The surface this nanobody covered on Bacillus pumilus acylphosphatase consisted of one helix, the end of a second helix, and the loops beside them.

Target sequence: MIHYHAIITGRVQGVGFRYFVQGEAVNRGMKGWVRNTDEGHVELKVEGEQQEVLDFLKTVRKGSPFSKVTDMQMEQLPEFAHYQDFRIKG

Starting nanobody: DVQLVESGGGLVQAGGSLRLSCAASGFTFSNDQMYWGRQAPGKGREWVSFINPKGNITAYASSVKGRFTISRDNAKNTLYLQMNNLKPEDTALYYCAKDNYKTDDDDGFSWGQGTQVTVSS

Computed backbone of the complex, before any changes:
């Protein structure tokens, strides 16, 4: 089990990106959340099995058909939040 | 080979309805998230709608929310877009799309060729 925080930069708001992220997380059994930031970015936190989390983050970096991910800042978190689902915040 | 083939477009008066279909082959349709997008003349591509593999999570661009409904029939490998209360600004080439999740390849998406929707006043 690992826990990650990520900030995704690019054309990522208003293009269905948060729903893309939620769908990928649910398909892989990931828990956490995703939201739009006021700066025009997408922020997420995710917990799950190590290989699935890493594959999930790689998929998010590729983006969705109508998005353009230009950068992704990632940080592994030392403590678990024990999320019960993966939801869109805001 | 992934194939996405749209149909159901046409000429319709404002306030009318159309139902678009996207026939899918060459992949396991029930495993993939699907998207509708559109492109008006002289404009970039615009996201319209999203549906997850099971069909129980859907989302819409604000310009179409409340008027359009995305759905899927996984037994028929077909994606649908029901468009109600159509407006002239909905005039566009409509196409379906999917992510390709299998590899680290730079080609991450598949696109249909599209079906034209023209809404007259």
């Amino acid at each position: 089990m690992i826990h990650y925080h990520a900030i995704i930069t690019g054309r990522v708001q208003g293009v269905g990106f948060r729903y893309f992220v939620q769908g990928e997380a649910v398909n892989r059994g990931m828990k956490g959340w995703v939201r739009n930031t006021d700066e025009g970015h997408v922020e997420l936190k995710v917990e799950g099995e190590q290989q699935e989390v890493l594959d999930f983050l790689k998929t998010v970096r590729k983006g969705s058909p109508f998005s353009k991910v230009t950068d992704m800042q990632m940080e592994q978190l030392p403590e678990f939040a024990h999320y019960q689902d993966f939801r869109i915040k805001g | 080979d992934v194939q996405l083939v749209e149909s159901g477009g046409g000429l319709v008066q404002a306030g009318g309805s159309l139902r678009l279909s996207c026939a899918a082959s060459g992949f396991t349709f029930s495993n993939d998230q699907m998207y509708w997008g559109r492109q008006a003349p002289g404009k970039g591509r615009e996201w319209v709608s999203f549906i997850n593999p099971k069909g129980n999570i859907t989302a819409y661009a604000s310009s179409v929310k409340g008027r359009f409904t995305i759905s899927r029939d996984n037994a028929k490998n077909t994606l649908y877009l029901q468009m109600n209360n159509l407006k002239p600004e909905d005039t566009a080439l409509y196409y379906c799309a999917k992510d390709n999740y299998k590899t680290d390849d730079d080609d991450g998406f598949s696109w249909g060729q599209g079906t034209q929707v023209t809404v007259s006043s």

Every structure and binding effect here came from computation, not experiment. Numbering runs sequentially along each chain, with no antibody scheme. Edits always refer to the binder, and each candidate was made from the best design so far, the parent.

Candidate 1 was F109Y, in CDR3, where the phenylalanine lay against target loop residues G63, S64 and P65. The predicted outcome for binding was a decline, so the parent stayed. Tyrosine kept those contacts and hydrogen-bonded to the target backbone at K62, G63 and S64, while binder Q33 lost touch with target G23. The new bonds may not have repaid the cost of stripping water from the hydroxyl.

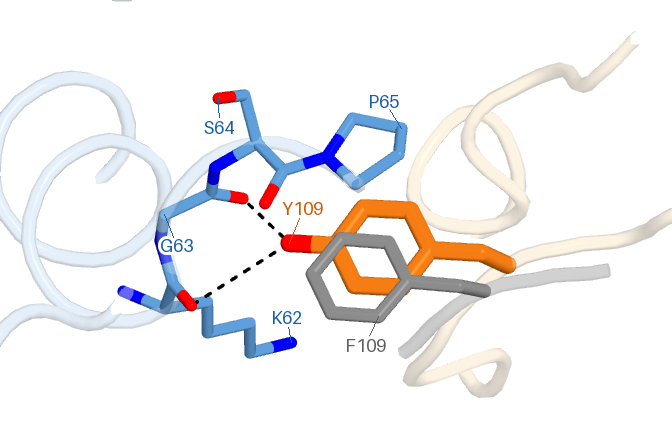
F109Y beside target K62 to P65, with the old side chain gray, the new one orange and target residues blue. Throughout, dashed lines are the polar contacts of just the one model drawn; only those that persist from model to model count as bonds in the text.

Candidate 2, Y35V, replaced a CDR1 tyrosine that rested on target S64, P65 and F66. Grafting it onto the parent loosened the modelled grip, and it was dropped. No reliable pose emerged, but valine was probably too short to reach that loop.

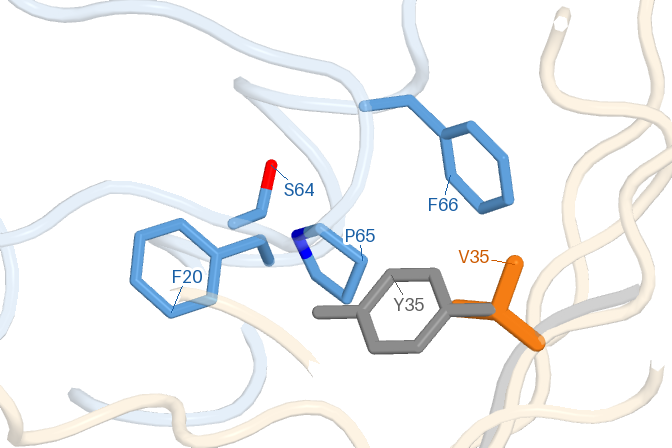
Y35V laid onto the parent's pose, near target F20, S64, P65 and F66.

Candidate 3, F109L, removed the ring lying along target G63 to P65. Scoring suggested far poorer binding, and the parent stood. The complex could not be modelled with confidence, though a branched side chain plausibly fitted this loop less well than a flat ring.

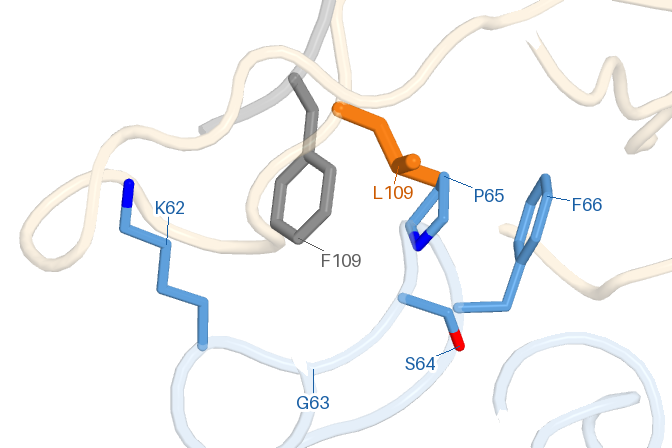
F109L superimposed on the parent's pose, with target K62 to F66.

Candidate 4 was P53Q, at a CDR2 proline with no consistent target contact. Predicted binding improved, and this became the parent. Glutamine reached target helix residue N27, and binder Q33 gained a hydrogen bond to the backbone of target F20. The longer side chain likely extended the interface, and losing proline may also have relaxed CDR2.

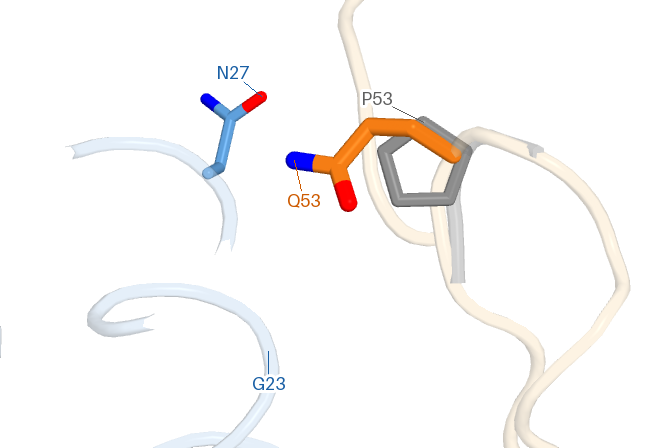
P53Q with target G23 and N27.

Candidate 5, Y35F, took the hydroxyl off the ring that met target S64, P65 and F66. It tightened the computed grip and was carried forward. Phenylalanine held those contacts and added target F20, which suggested that a fully nonpolar ring suited these largely hydrophobic neighbours in this parent.

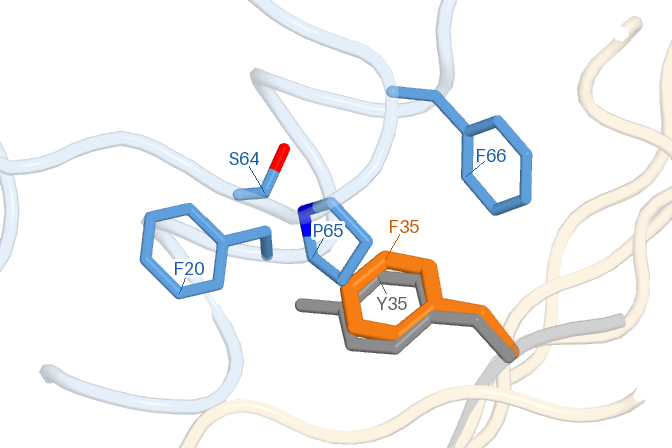
Y35F among target F20, S64, P65 and F66.

Candidate 6 combined F35Y + F50Y + D105I. Binder F35 had touched target F20 and S64 to F66, F50 in CDR2 had sat on target Y19 and F20, and D105 in CDR3 had grazed target K62. Scoring pointed to much poorer binding, so none was kept. Y35 lost target F20, Y50 added a hydrogen bond to the backbone of target Y19, I105 found no lasting partner, and binder F109 lost a contact with target K62. Burying extra hydroxyls may have been costly, but no single edit could be blamed.

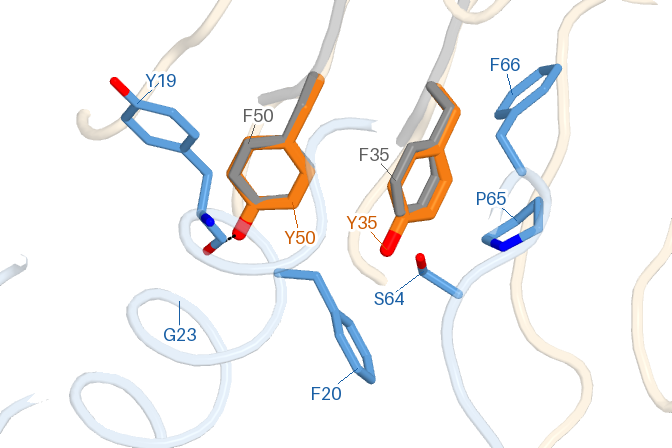
F35Y + F50Y with target Y19, F20, G23 and S64 to F66.

Candidate 7 was Q33W. This CDR1 glutamine had nestled against target G23 and E24, hydrogen-bonding to E24 and the backbone of target F20. The expected result was a steep decline in binding, and the edit was discarded. The pose was uncertain, but tryptophan was probably too bulky so near the helix and unable to reproduce the amide's bonds.

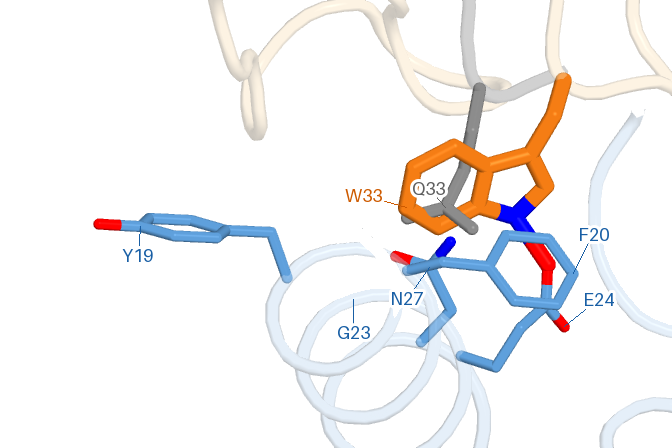
Q33W facing target Y19, F20, G23, E24 and N27.

Candidate 8, D105R, reversed the charge of a residue that only brushed target K62. Adding it weakened the predicted grip, so aspartate stayed. Arginine was just as peripheral, and the contacts did not explain the loss. Longer-range repulsion from the lysine was one possibility.

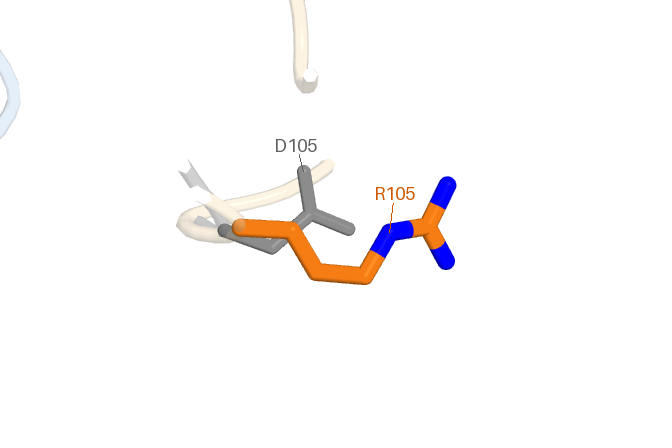
D105R, with no target residue near enough to draw.

Candidate 9 was F35I + F50A + A97M. The two rings had covered target Y19, F20 and S64 to F66, and A97 in CDR3 had touched target P65. The calculation indicated far poorer binding, and the parent was retained. With no trustworthy pose, the cause stayed open: the lost rings, crowding by methionine, or both.

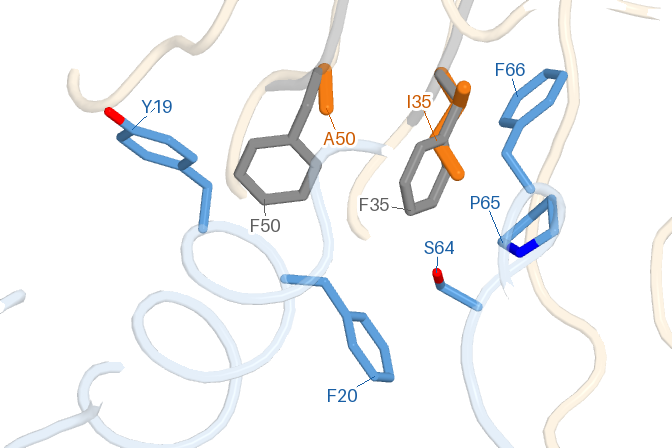
F35I + F50A placed on the parent's pose, by target Y19, F20 and S64 to F66.

Candidate 10, F109V, shortened the side chain that spanned target K62 to P65. The outcome was a large drop in predicted binding, and F109 stayed. Valine reached only target P65, while binder D99 picked up P65 but lost its salt bridge to target K62. As with leucine, a smaller aliphatic group seemed a poor substitute for the ring.

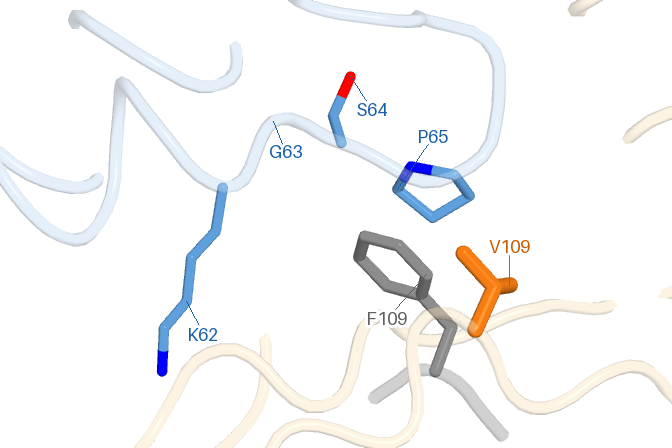
F109V alongside target K62 to P65.

Candidate 11 joined Q33W + T103G + F109Y. Binder Q33 had bonded to target F20 and E24, T103 in CDR3 had no regular contact, and F109 had lain along target K62 to P65. Together the edits greatly loosened the modelled grip and were set aside. No dependable pose was found. Q33W and F109Y had each scored worse alone, so the result said little about T103G.

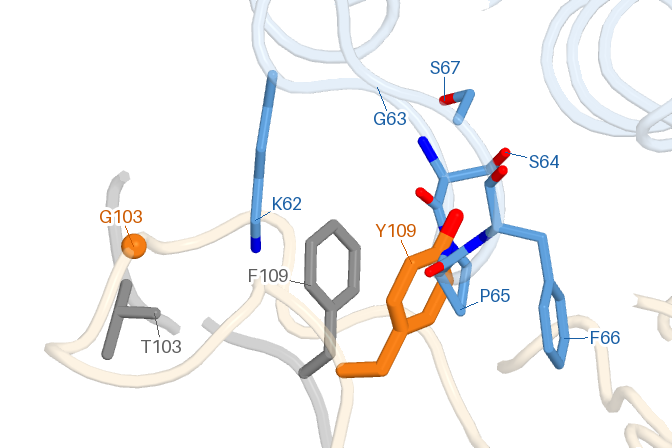
F109Y + T103G overlaid on the parent's pose, with target K62 to S67.

Candidate 12, D99Y, replaced the CDR3 aspartate that leaned on target K62 and formed a salt bridge with it. Scoring suggested better binding, making this the new parent. Tyrosine contacted target F20, T59, K62 and G63, although K62 lost its contact with binder F109 and a hydrogen bond to the backbone of binder G108. Broader packing between the helices apparently outweighed the salt bridge, an interaction often worth little when exposed to water.

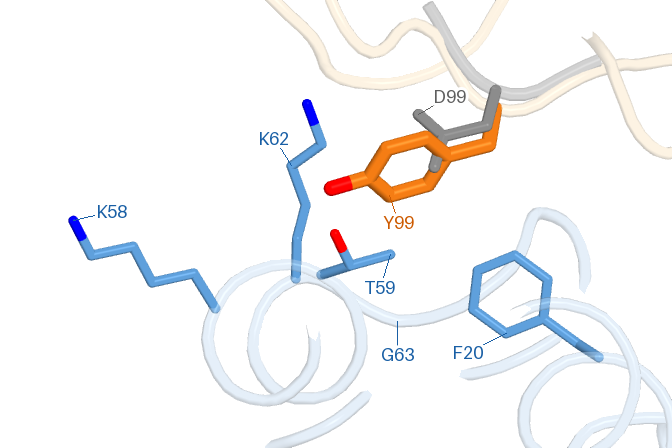
D99Y amid target F20, K58, T59, K62 and G63.

Candidate 13 was I57L + Y99L + F109Y. I57 in CDR2 had touched target Q22, Y99 had met target F20, T59, K62 and G63, and F109 had covered target G63 to P65. Predicted binding was about unchanged, and the parent stayed. L57 shifted to target V26, L99 kept target F20 and K62, and Y109 again bonded to the target backbone. Binder Y101 gained target T59, while binder W47 lost target G14. Since F109Y alone had scored worse, the other edits may have offset it.

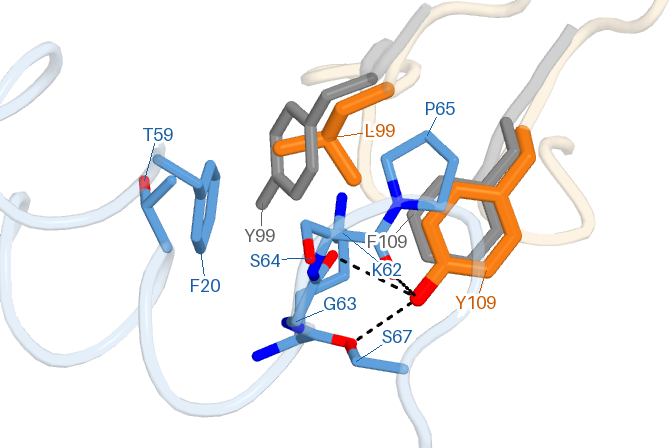
Y99L + F109Y with target F20, T59, K62 to P65 and S67.

Candidate 14 carried Y99F + G108L + F109M, all in CDR3. Y99 had bridged the target helices, G108 had skimmed target K62, and F109 had rested on target G63 to P65. This set slackened the computed grip and was not kept. L108 made contact with target K62, but neither F99 nor M109 reached target G63. Binder I57 also lost target Q22, and the backbone of binder N100 lost its bond to target K62. These losses probably outweighed the gain, though the edits could not be separated.

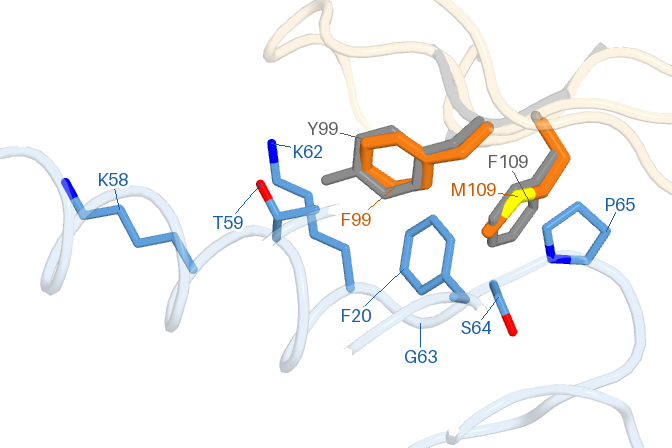
Y99F + F109M near target F20, K58, T59 and K62 to P65.

Candidate 15, G108E, put an acid where glycine had only glanced off target K62. Scoring suggested essentially unchanged binding, leaving the parent in place. Glutamate made equally marginal contact and no salt bridge, perhaps because it stayed mostly in solvent. Binder Y99 lost target G63, and binder N100 lost its backbone bond to target K62, with little apparent net cost.

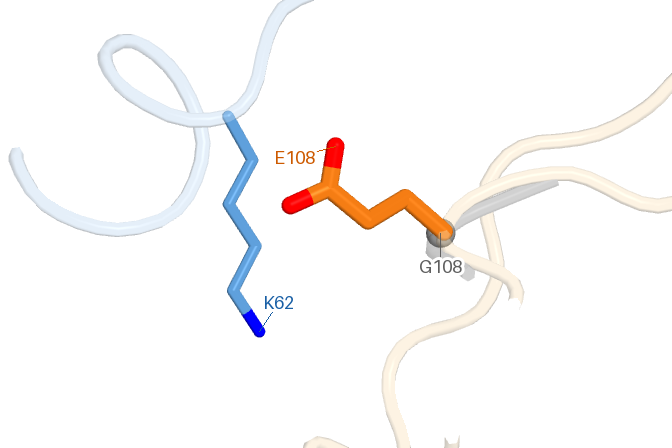
G108E next to target K62.

Candidate 16 was F35Y + Y99L + G108N. F35 had contacted target F20 and S64 to F66, Y99 had met target F20, T59, K62 and G63, and G108 had scarcely reached target K62. The predicted outcome was an improvement, and all three edits were kept. Y35 touched only target S64 and P65, while L99 and N108 both lay against target K62. Binder Q33 gained a hydrogen bond to the backbone of target E24, and binder Y101 reached target T59 and bonded to K62 through its own backbone. CDR3 may have settled better around the lysine, but no edit could be credited alone, especially as phenylalanine had earlier outscored tyrosine at position 35.

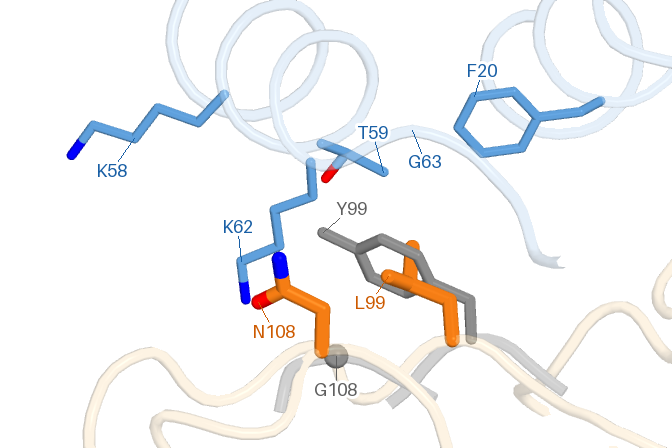
Y99L + G108N with target F20, K58, T59, K62 and G63.

The best design overall was candidate 16, predicted to bind far better than the start. With position 35 back to tyrosine, its net edits were P53Q + D99L + G108N.

Final sequence: DVQLVESGGGLVQAGGSLRLSCAASGFTFSNDQMYWGRQAPGKGREWVSFINQKGNITAYASSVKGRFTISRDNAKNTLYLQMNNLKPEDTALYYCAKLNYKTDDDDNFSWGQGTQVTVSS

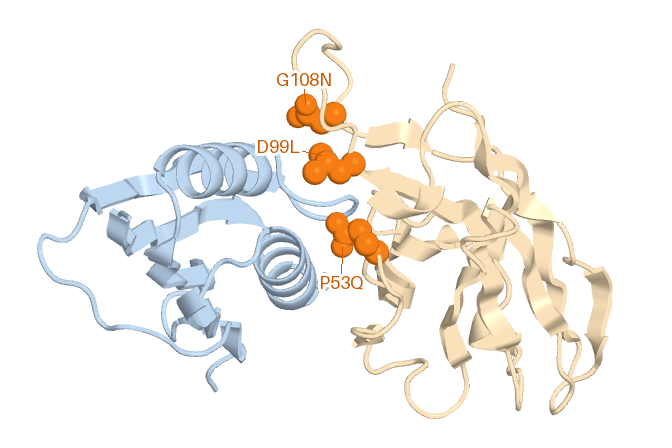
The whole final complex, with the target pale blue, the binder pale orange and side chains that differ from the start as orange spheres.

For this target, the predictions favored aromatic cover over its G63 to F66 loop. Phenylalanine did best at binder position 109, and position 35 preferred a ring, with phenylalanine ahead in the single comparison and tyrosine present in the best combination. Binder framework residues R45, W47, Y95 and W111 surrounded target F66, although they were never varied.

Along the target helix, the favored designs kept binder Q33 for hydrogen bonds, binder F50 against target Y19 and F20, and a glutamine at binder position 53 reaching target N27. Around target K62, they favored an uncharged packing residue at binder position 99, either tyrosine or leucine paired with N108 and Y35, along with hydrogen bonds from the CDR3 backbone.

The predictions argued against aliphatic replacements at binder positions 35 and 109, tryptophan at 33 and arginine at 105. They also gave no reward for an added hydroxyl at 109 or a new acid at 108, however inviting the nearby target backbone and lysine looked.